# Designing a nanobody against 3-phospho-D-glycerate guanylyltransferase

The target is 3-phospho-D-glycerate guanylyltransferase from Ancylobacter: MNAKTGGIWAVVPVKPFGLAKQRLASAFTPIFRQELVRAMLCDVLAALREARGLAGFAVITADPQAGRLARDRGGRWLIESEVRGLNPAASEAAARFGAEGAAGLLVLPGDLPAVTAGEIDALISSHGSGRAASLIASQDGDGTNALLLSPPQAMGFAFGPGSFARHQAGAEALGIVPQVHESARFPGFARDIDTPDEVRRLTDLRPGSHTARLLASGHCS

The starting nanobody, numbered sequentially along its chain, is: QVQLVESGGGLVQAGGSLRLSCAASGLTGSITSAGWFRQAPGKEREFVAAIYRGGITAYADSVKGRFTISRDNSKNTQYLQMNSLKPEDTAVYYCAARLSRRSSTGAYYYYWGQGTQVTVSS

Computed backbone of the complex, before any changes:
């Protein structure tokens, strides 16, 4: 087993920027929406790069812009031949990292602009040994904003509405008692950005972050 | 103080049925998931069934189709209906629940009952 690939890897599935965040269209131009998605991804990748508990990170995407961002920041680009959705993308990444001998895989979205390296490391440090699963809920408790698996293919992926319960059920049906985290302990993981109100209420960003700088430019109200 | 108390265990002939109950008291939050585990002599504790927010259920393969988990939220009670029992189902059965309030480590783990014996004679 290669020491470079034997640890925990993180992967961010990313839609092409032109297809992202359609729920923001009522309040924001297509150009601003793409800039926002790009900025949030950069901030997530910065947190992943700074985390000490990861062997590395990747973006899985068909969008060369998103793939280049990952490479430029010291990560990997896993090329997706066509957009098939979050769950097939996560499964493809898990199969790839499992075949490479990774000890675990953290799957998280690219729209967590407040996530920190400290939170990533706390999740990893609390993760079990052997066959293990750790989950962080979305802010409303319905979805999953982090799923950490050891080994990478320990269970299948079921992201989407109701996924927090589905991931718990999937792990337990396979004999894995998951570590389950509600969002209040992991605020940067909890705050995914999908609606105009969430953009307008976004606080607690690092002042120099890509997302903070974009919002400070006065593009939206 | 959170307490989970099982009842309904006992001796039953193969092919028979039992219904286990687990009453929760001392709750400082709502139950977000409820489950049953079992431990046969000389074996590790194993998952049996769970029910989650929204009514989603999970079952171990060995009990799927024979066991049914349910909850009565008004009574803070969960149930395991066990049909078509086999001698291999003989074990101490433990009730488990996760609450909405976090632990000191930021993780929610199961609170456990004391266990109830189920014995299935051939």

All structures and binding outcomes here are computer predictions, not measurements.

## 1. Tyr110Phe

What happens when Tyr110Phe removes a hydroxyl from the nanobody's CDR3? The mutant ranks worse than the starting design, which remains the baseline. Tyr110 hydrogen-bonds to the target's Glu172 and rests against both Glu172 and Val177. Phenylalanine keeps the ring but cannot donate that bond, and the mutant has no reliable predicted pose. The hydroxyl therefore seems to matter.

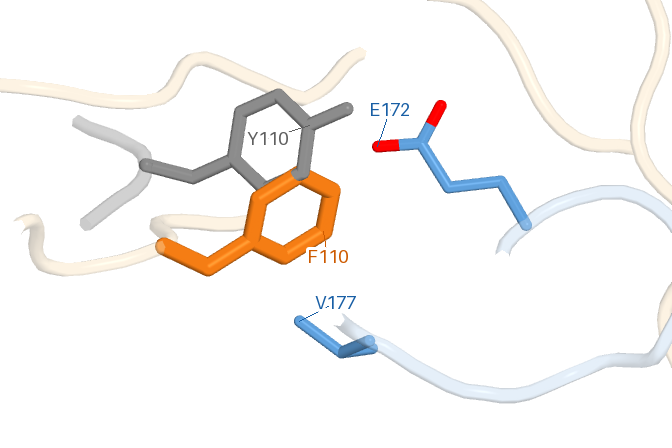
Tyr110Phe beside Glu172 and Val177, with the old side chain in gray, the new one in orange and target residues in blue. Each close-up shows one of several predicted models, with close polar atoms joined by dashes; some don't hold up in repeat predictions, and the text doesn't count them.

## 2. Arg98Leu

How does Arg98Leu, also in CDR3, compare? The modelled interaction gets weaker, and the change is dropped. Arg98 forms a salt bridge with the target's Glu172, hydrogen-bonds to the backbone of Pro178 and lies against Val180. Leucine offers neither a charge nor a side-chain donor, which may be why the model cannot place this mutant with confidence.

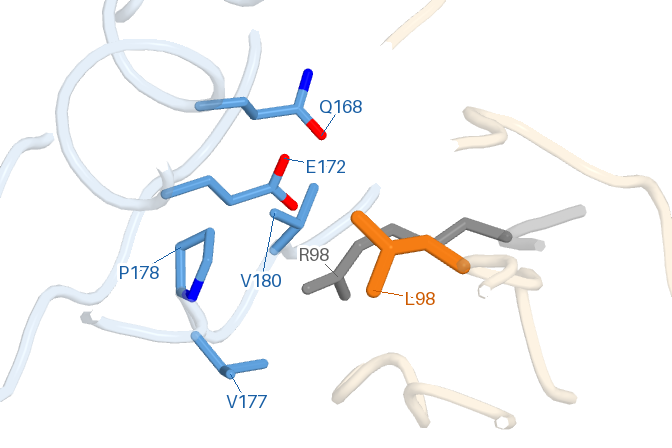
Arg98Leu with the target's Gln168, Glu172, Val177, Pro178 and Val180.

## 3. Ala107Leu

What does a larger hydrophobic residue do in the CDR3 mutant Ala107Leu? It ranks far better and becomes the baseline. Alanine only grazes the target strand at Gln179, Val180 and His181, whereas leucine reaches far enough to pack against Gln179 and His181. Next door, the nanobody's Gly106 gains a backbone-to-backbone hydrogen bond with the target's Glu182. The added packing probably helps seat the loop along the strand.

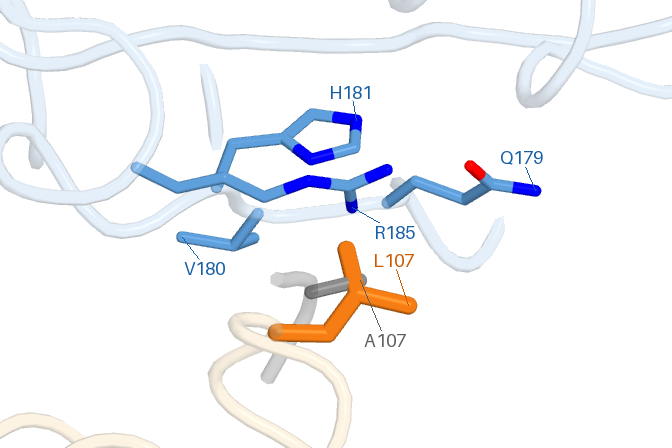
Ala107Leu with the target's Gln179, Val180, His181 and Arg185.

## 4. Tyr52Ile

Can CDR2 trade a ring for a branched chain, as in Tyr52Ile? This mutant ranks far worse than the Leu107 baseline. Tyr52 lies across a target helix at Ala165, Gln168 and Ala169 and hydrogen-bonds to Glu172. Isoleucine gives up both the flat ring and the hydroxyl, and no dependable pose emerges. This change alone cannot tell us which loss counts.

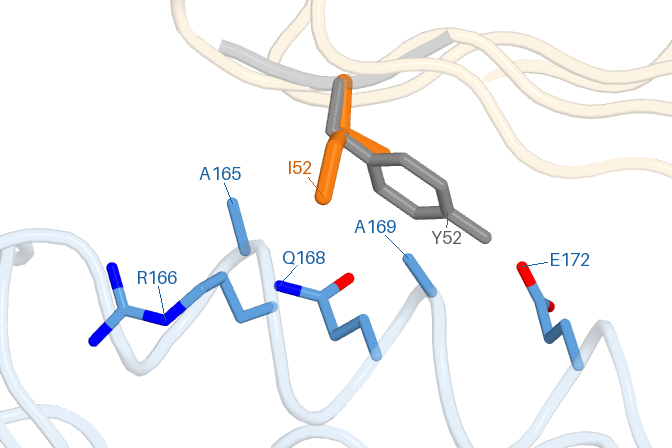
Tyr52Ile, overlaid on the earlier design's pose, with the target's Ala165, Arg166, Gln168, Ala169 and Glu172.

## 5. Thr105Trp

What comes of adding a bulky ring to CDR3 with Thr105Trp? The predicted interaction becomes much weaker, so threonine stays. Thr105 hydrogen-bonds to the target's Arg185 through its own backbone, which tryptophan could in principle do too. Yet the mutant's placement is uncertain. The large side chain may disturb the loop, though the contacts do not establish this.

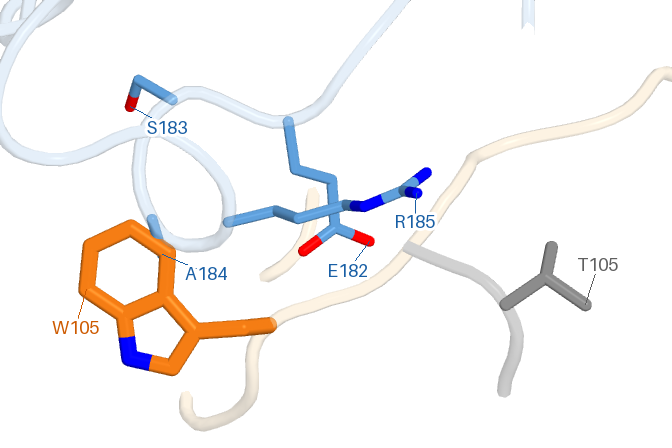
Thr105Trp, overlaid on the earlier design's pose, with the target's Glu182, Ser183, Ala184 and Arg185.

## 6. Tyr52Phe

Is the ring alone enough at CDR2 position 52, as in Tyr52Phe? No: this mutant also ranks far below the baseline. Phenylalanine could still cover the target's Ala165, Gln168 and Ala169, but it cannot hydrogen-bond to Glu172, and the model settles on no trustworthy pose. Both replacements for Tyr52 lack the hydroxyl, which points to that bond as the important feature.

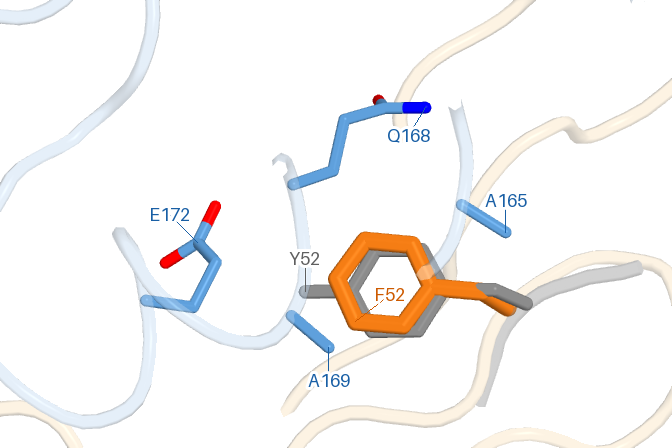
Tyr52Phe with the target's Ala165, Gln168, Ala169 and Glu172.

## 7. Leu107Gly

What if Leu107Gly removes this CDR3 side chain altogether? The modelled interaction weakens sharply, and leucine is kept. Glycine has nothing to press against the target's Gln179 and His181, and it makes the loop more flexible. The mutant cannot be positioned reliably. With leucine ahead of both alanine and glycine, this site appears to reward a side chain that reaches the strand.

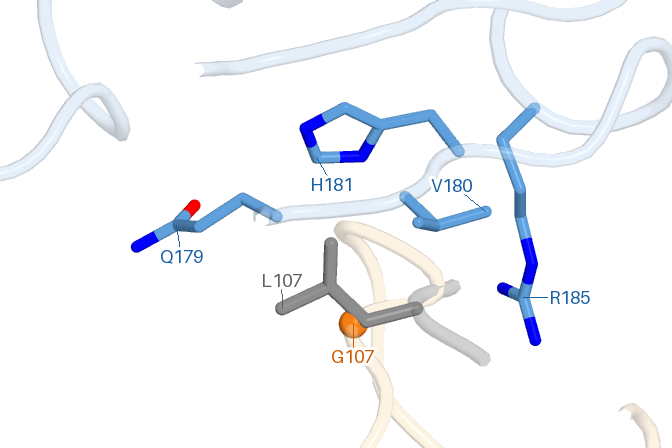
Leu107Gly with the target's Gln179, Val180, His181 and Arg185.

## 8. Gly106Lys

How does a positive charge fare in the CDR3 mutant Gly106Lys? It ranks far worse, leaving the baseline unchanged. Gly106 pairs its backbone with that of the target's Glu182. A lysine near a glutamate might look attractive, but no convincing pose is found. The loop may need glycine's small size or its unusual backbone angles to make this close approach.

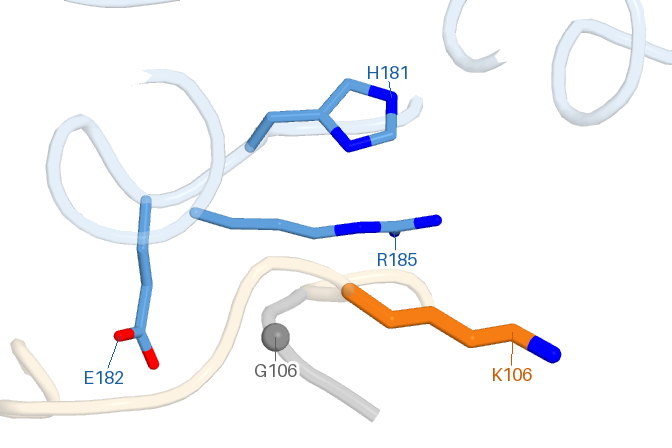
Gly106Lys, overlaid on the earlier design's pose, with the target's His181, Glu182 and Arg185.

## 9. Ser103Val

And Ser103Val, which makes CDR3 more hydrophobic? The predicted interaction is much weaker, and serine is retained. The backbone of Ser103 hydrogen-bonds to the target's Glu182, while the mutant's position on the target is unresolved. Valine branches close to the backbone and may favor a different loop shape, but the contacts leave the cause open.

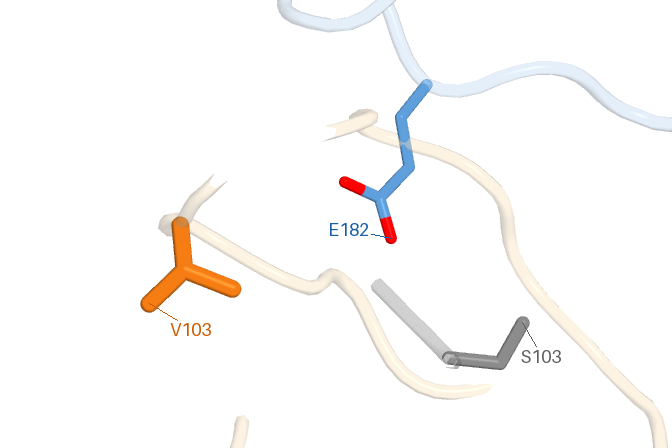
Ser103Val, overlaid on the earlier design's pose, with the target's Glu182.

## 10. Arg98Tyr

Can a polar aromatic residue serve in CDR3, as in Arg98Tyr? The mutant ranks far worse and is set aside. Tyrosine can donate a hydrogen bond, but it cannot reproduce arginine's salt bridge to the target's Glu172 and may not suit the space by Pro178 and Val180. As with leucine, the pose is doubtful. Arginine's charge and reach both seem useful here.

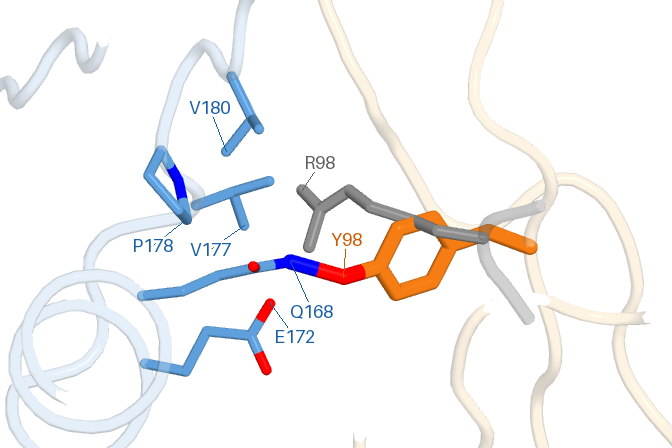
Arg98Tyr with the target's Gln168, Glu172, Val177, Pro178 and Val180.

## 11. Thr105Gln

What about a longer, flexible polar residue in CDR3, with Thr105Gln? It ranks worse than the baseline, though by less than tryptophan did. Glutamine preserves the backbone hydrogen bond to the target's Arg185, so the contacts do not account for the decline. Since both larger replacements lose ground, compact threonine may simply support the loop better.

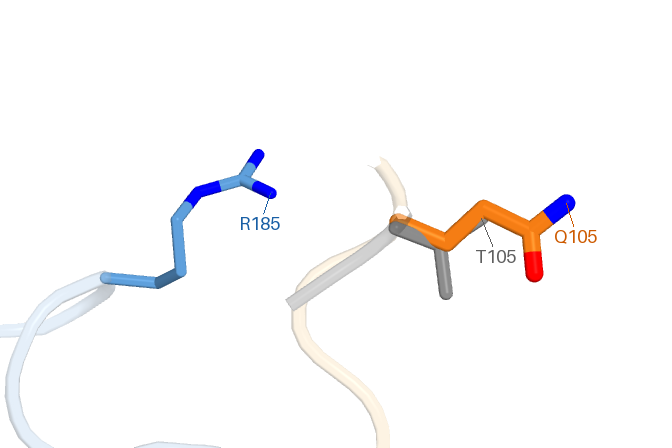
Thr105Gln with the target's Arg185.

## 12. Tyr108Asp

What does a negative charge do in the CDR3 mutant Tyr108Asp? The modelled interaction gets far weaker, so the baseline stands. Tyr108 pairs its backbone with the target's Val180 and lies against Val180, His181 and Glu182. Aspartate keeps the Val180 contacts but loses the other packing and puts its charge close to Glu182. The backbone bond between the nanobody's Gly106 and Glu182 also disappears. Repulsion between the acids plausibly loosens this stretch.

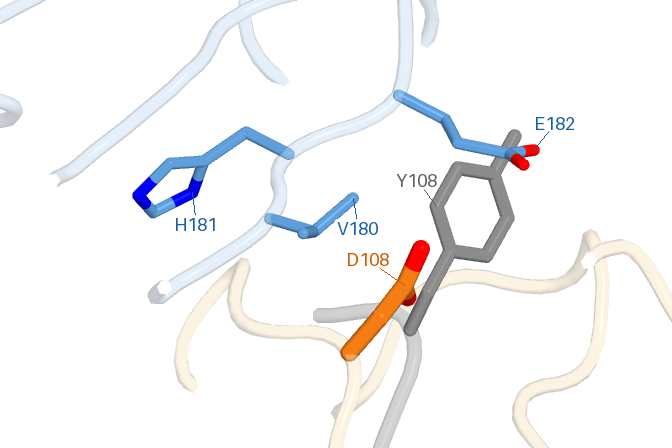
Tyr108Asp with the target's Val180, His181 and Glu182.

## 13. Ala58Val

How does a modest enlargement in CDR2, Ala58Val, turn out? It ranks far worse and is not carried forward. Ala58 sits against Ala169 on the target helix, and the valine mutant yields no credible pose. Two alanines in contact allow a very close approach, so valine's extra methyl groups may hold the surfaces apart.

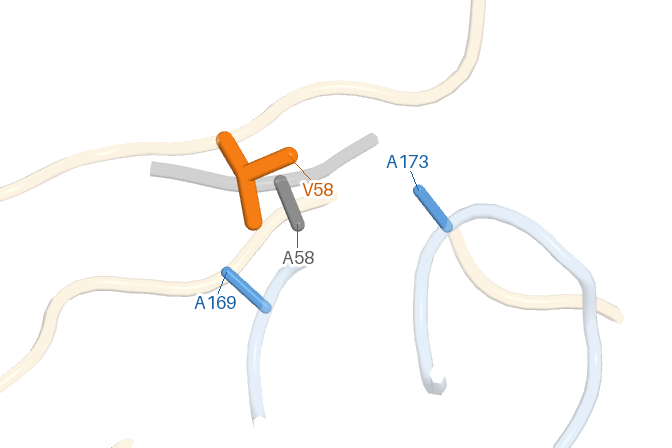
Ala58Val with the target's Ala169 and Ala173.

## 14. Arg98Leu with Leu107 present

Does Arg98Leu behave differently now that CDR3 carries Leu107? The predicted interaction weakens again, this time by a large margin, and Arg98 stays. Leucine cannot supply the salt bridge to the target's Glu172 or the hydrogen bond to Pro178, and the pose is again unreliable. Better packing elsewhere in the loop apparently cannot make up for those polar contacts.

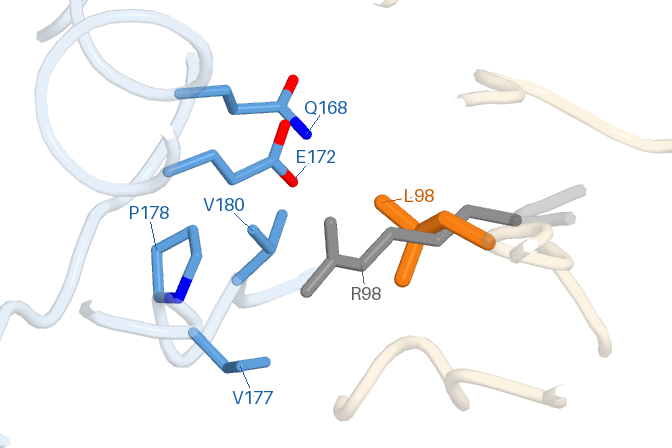
Arg98Leu in the Leu107 design, with the target's Gln168, Glu172, Val177, Pro178 and Val180.

## 15. Ser33Thr

What does one extra methyl group do in the CDR1 mutant Ser33Thr? The design ranks far better, and Thr33 joins Leu107 in the baseline. Serine makes only glancing contact with the target's Gln168, while threonine hydrogen-bonds to it. Both residues carry a hydroxyl, so the gain may come from threonine's branch holding that group in a suitable orientation.

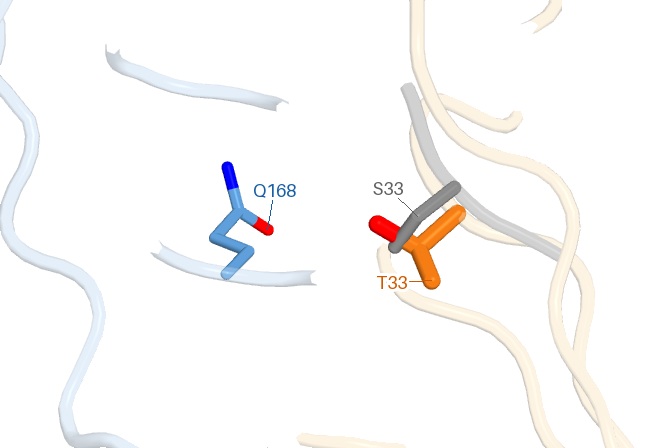
Ser33Thr with the target's Gln168.

## 16. Tyr108Leu

How does an aliphatic side chain compare in CDR3, with Tyr108Leu? The modelled interaction gets stronger, making this mutant the baseline. Leucine retains the backbone pairing with the target's Val180 and the packing against Val180 and Glu182. It no longer touches His181, and the nanobody's Arg102 loses contact with Glu182, so the contacts alone do not explain the gain. Leucine may fit more comfortably than the ring while avoiding aspartate's repulsive charge.

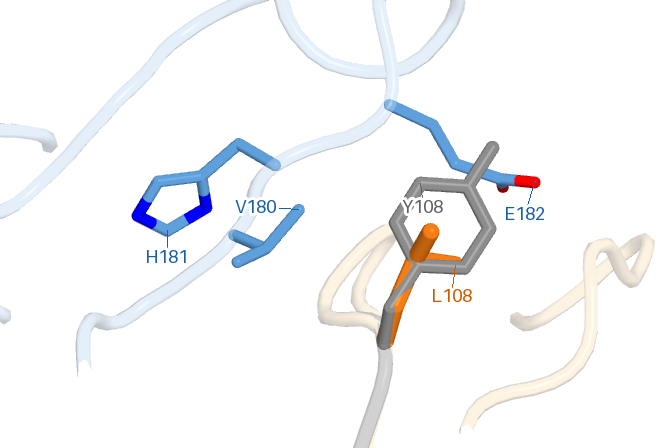
Tyr108Leu with the target's Val180, His181 and Glu182.

## 17. Leu108Ile

Does moving the branch point matter in the CDR3 mutant Leu108Ile? The ranking is essentially unchanged, and the baseline keeps leucine. Isoleucine makes the same backbone bond to the target's Val180 and the same contacts with Val180 and Glu182. The nanobody's Arg102 touches Glu182 again, with no evident benefit. Either medium-sized hydrophobic residue seems to suit the site.

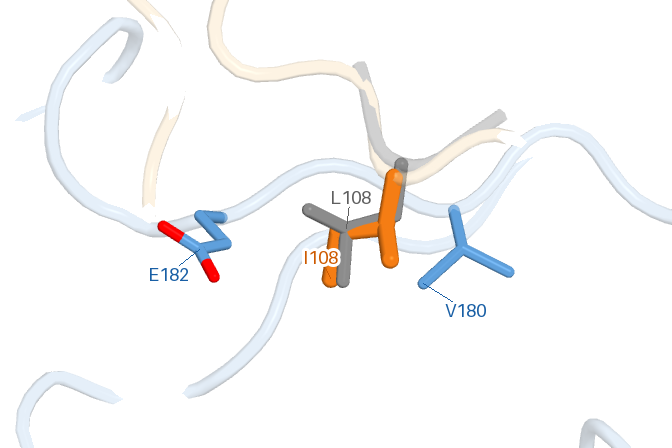
Leu108Ile with the target's Val180 and Glu182.

## The resulting design

The best design is Ser33Thr + Ala107Leu + Tyr108Leu, which ranks far better than the start and has a confidently predicted interface.

Its sequence is: QVQLVESGGGLVQAGGSLRLSCAASGLTGSITTAGWFRQAPGKEREFVAAIYRGGITAYADSVKGRFTISRDNSKNTQYLQMNSLKPEDTAVYYCAARLSRRSSTGLLYYYWGQGTQVTVSS

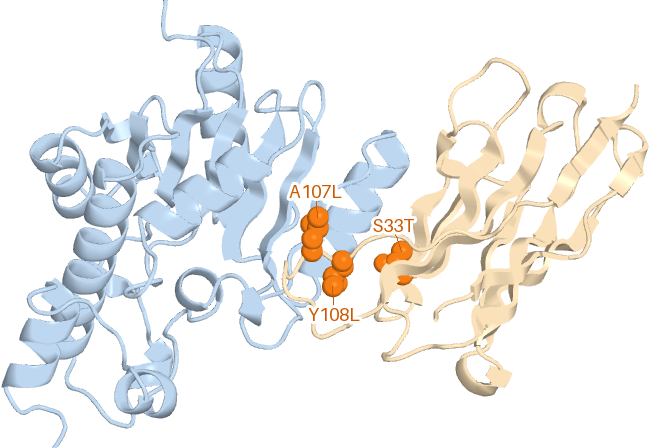
The whole final complex, with the target in pale blue, the nanobody in pale orange and the side chains that differ from the start as orange spheres.

## What this target wants from a binder

The predictions favor a set of polar partners around the target's Glu172: a salt bridge from the nanobody's Arg98 and hydrogen bonds from Tyr52 and Tyr110. Every replacement tried at these positions ranks worse, even the removal of a single hydroxyl. On the same target helix, Gln168 is better served by threonine than serine at nanobody position 33, and Ala169 by alanine than valine at position 58.

Along the target's Gln179 to Glu182, the model prefers backbone pairing supported by hydrophobic side chains. In the nanobody, that means leucine at 107 and leucine or isoleucine at 108, with the backbones of residues 108 and 106 bonding to the target's Val180 and Glu182. The small residues Ser103, Thr105 and Gly106 are favored over the larger ones tried, perhaps because they preserve the loop's shape.

Other contacts complete the modelled interface, though no mutant tests them. The framework's Phe37 and Phe47 rest on the target's Val177 and Glu172, respectively. In CDR2, Ile56 covers the target's Ala165 and Arg166, and Arg53 hydrogen-bonds to the backbone of its Gly141.

The predictions argue against stripping charge or hydroxyls from the partners of Glu172, placing an acid at nanobody position 108 beside the target's Glu182, shrinking Leu107, or adding bulk at nanobody positions 58, 103, 105 and 106.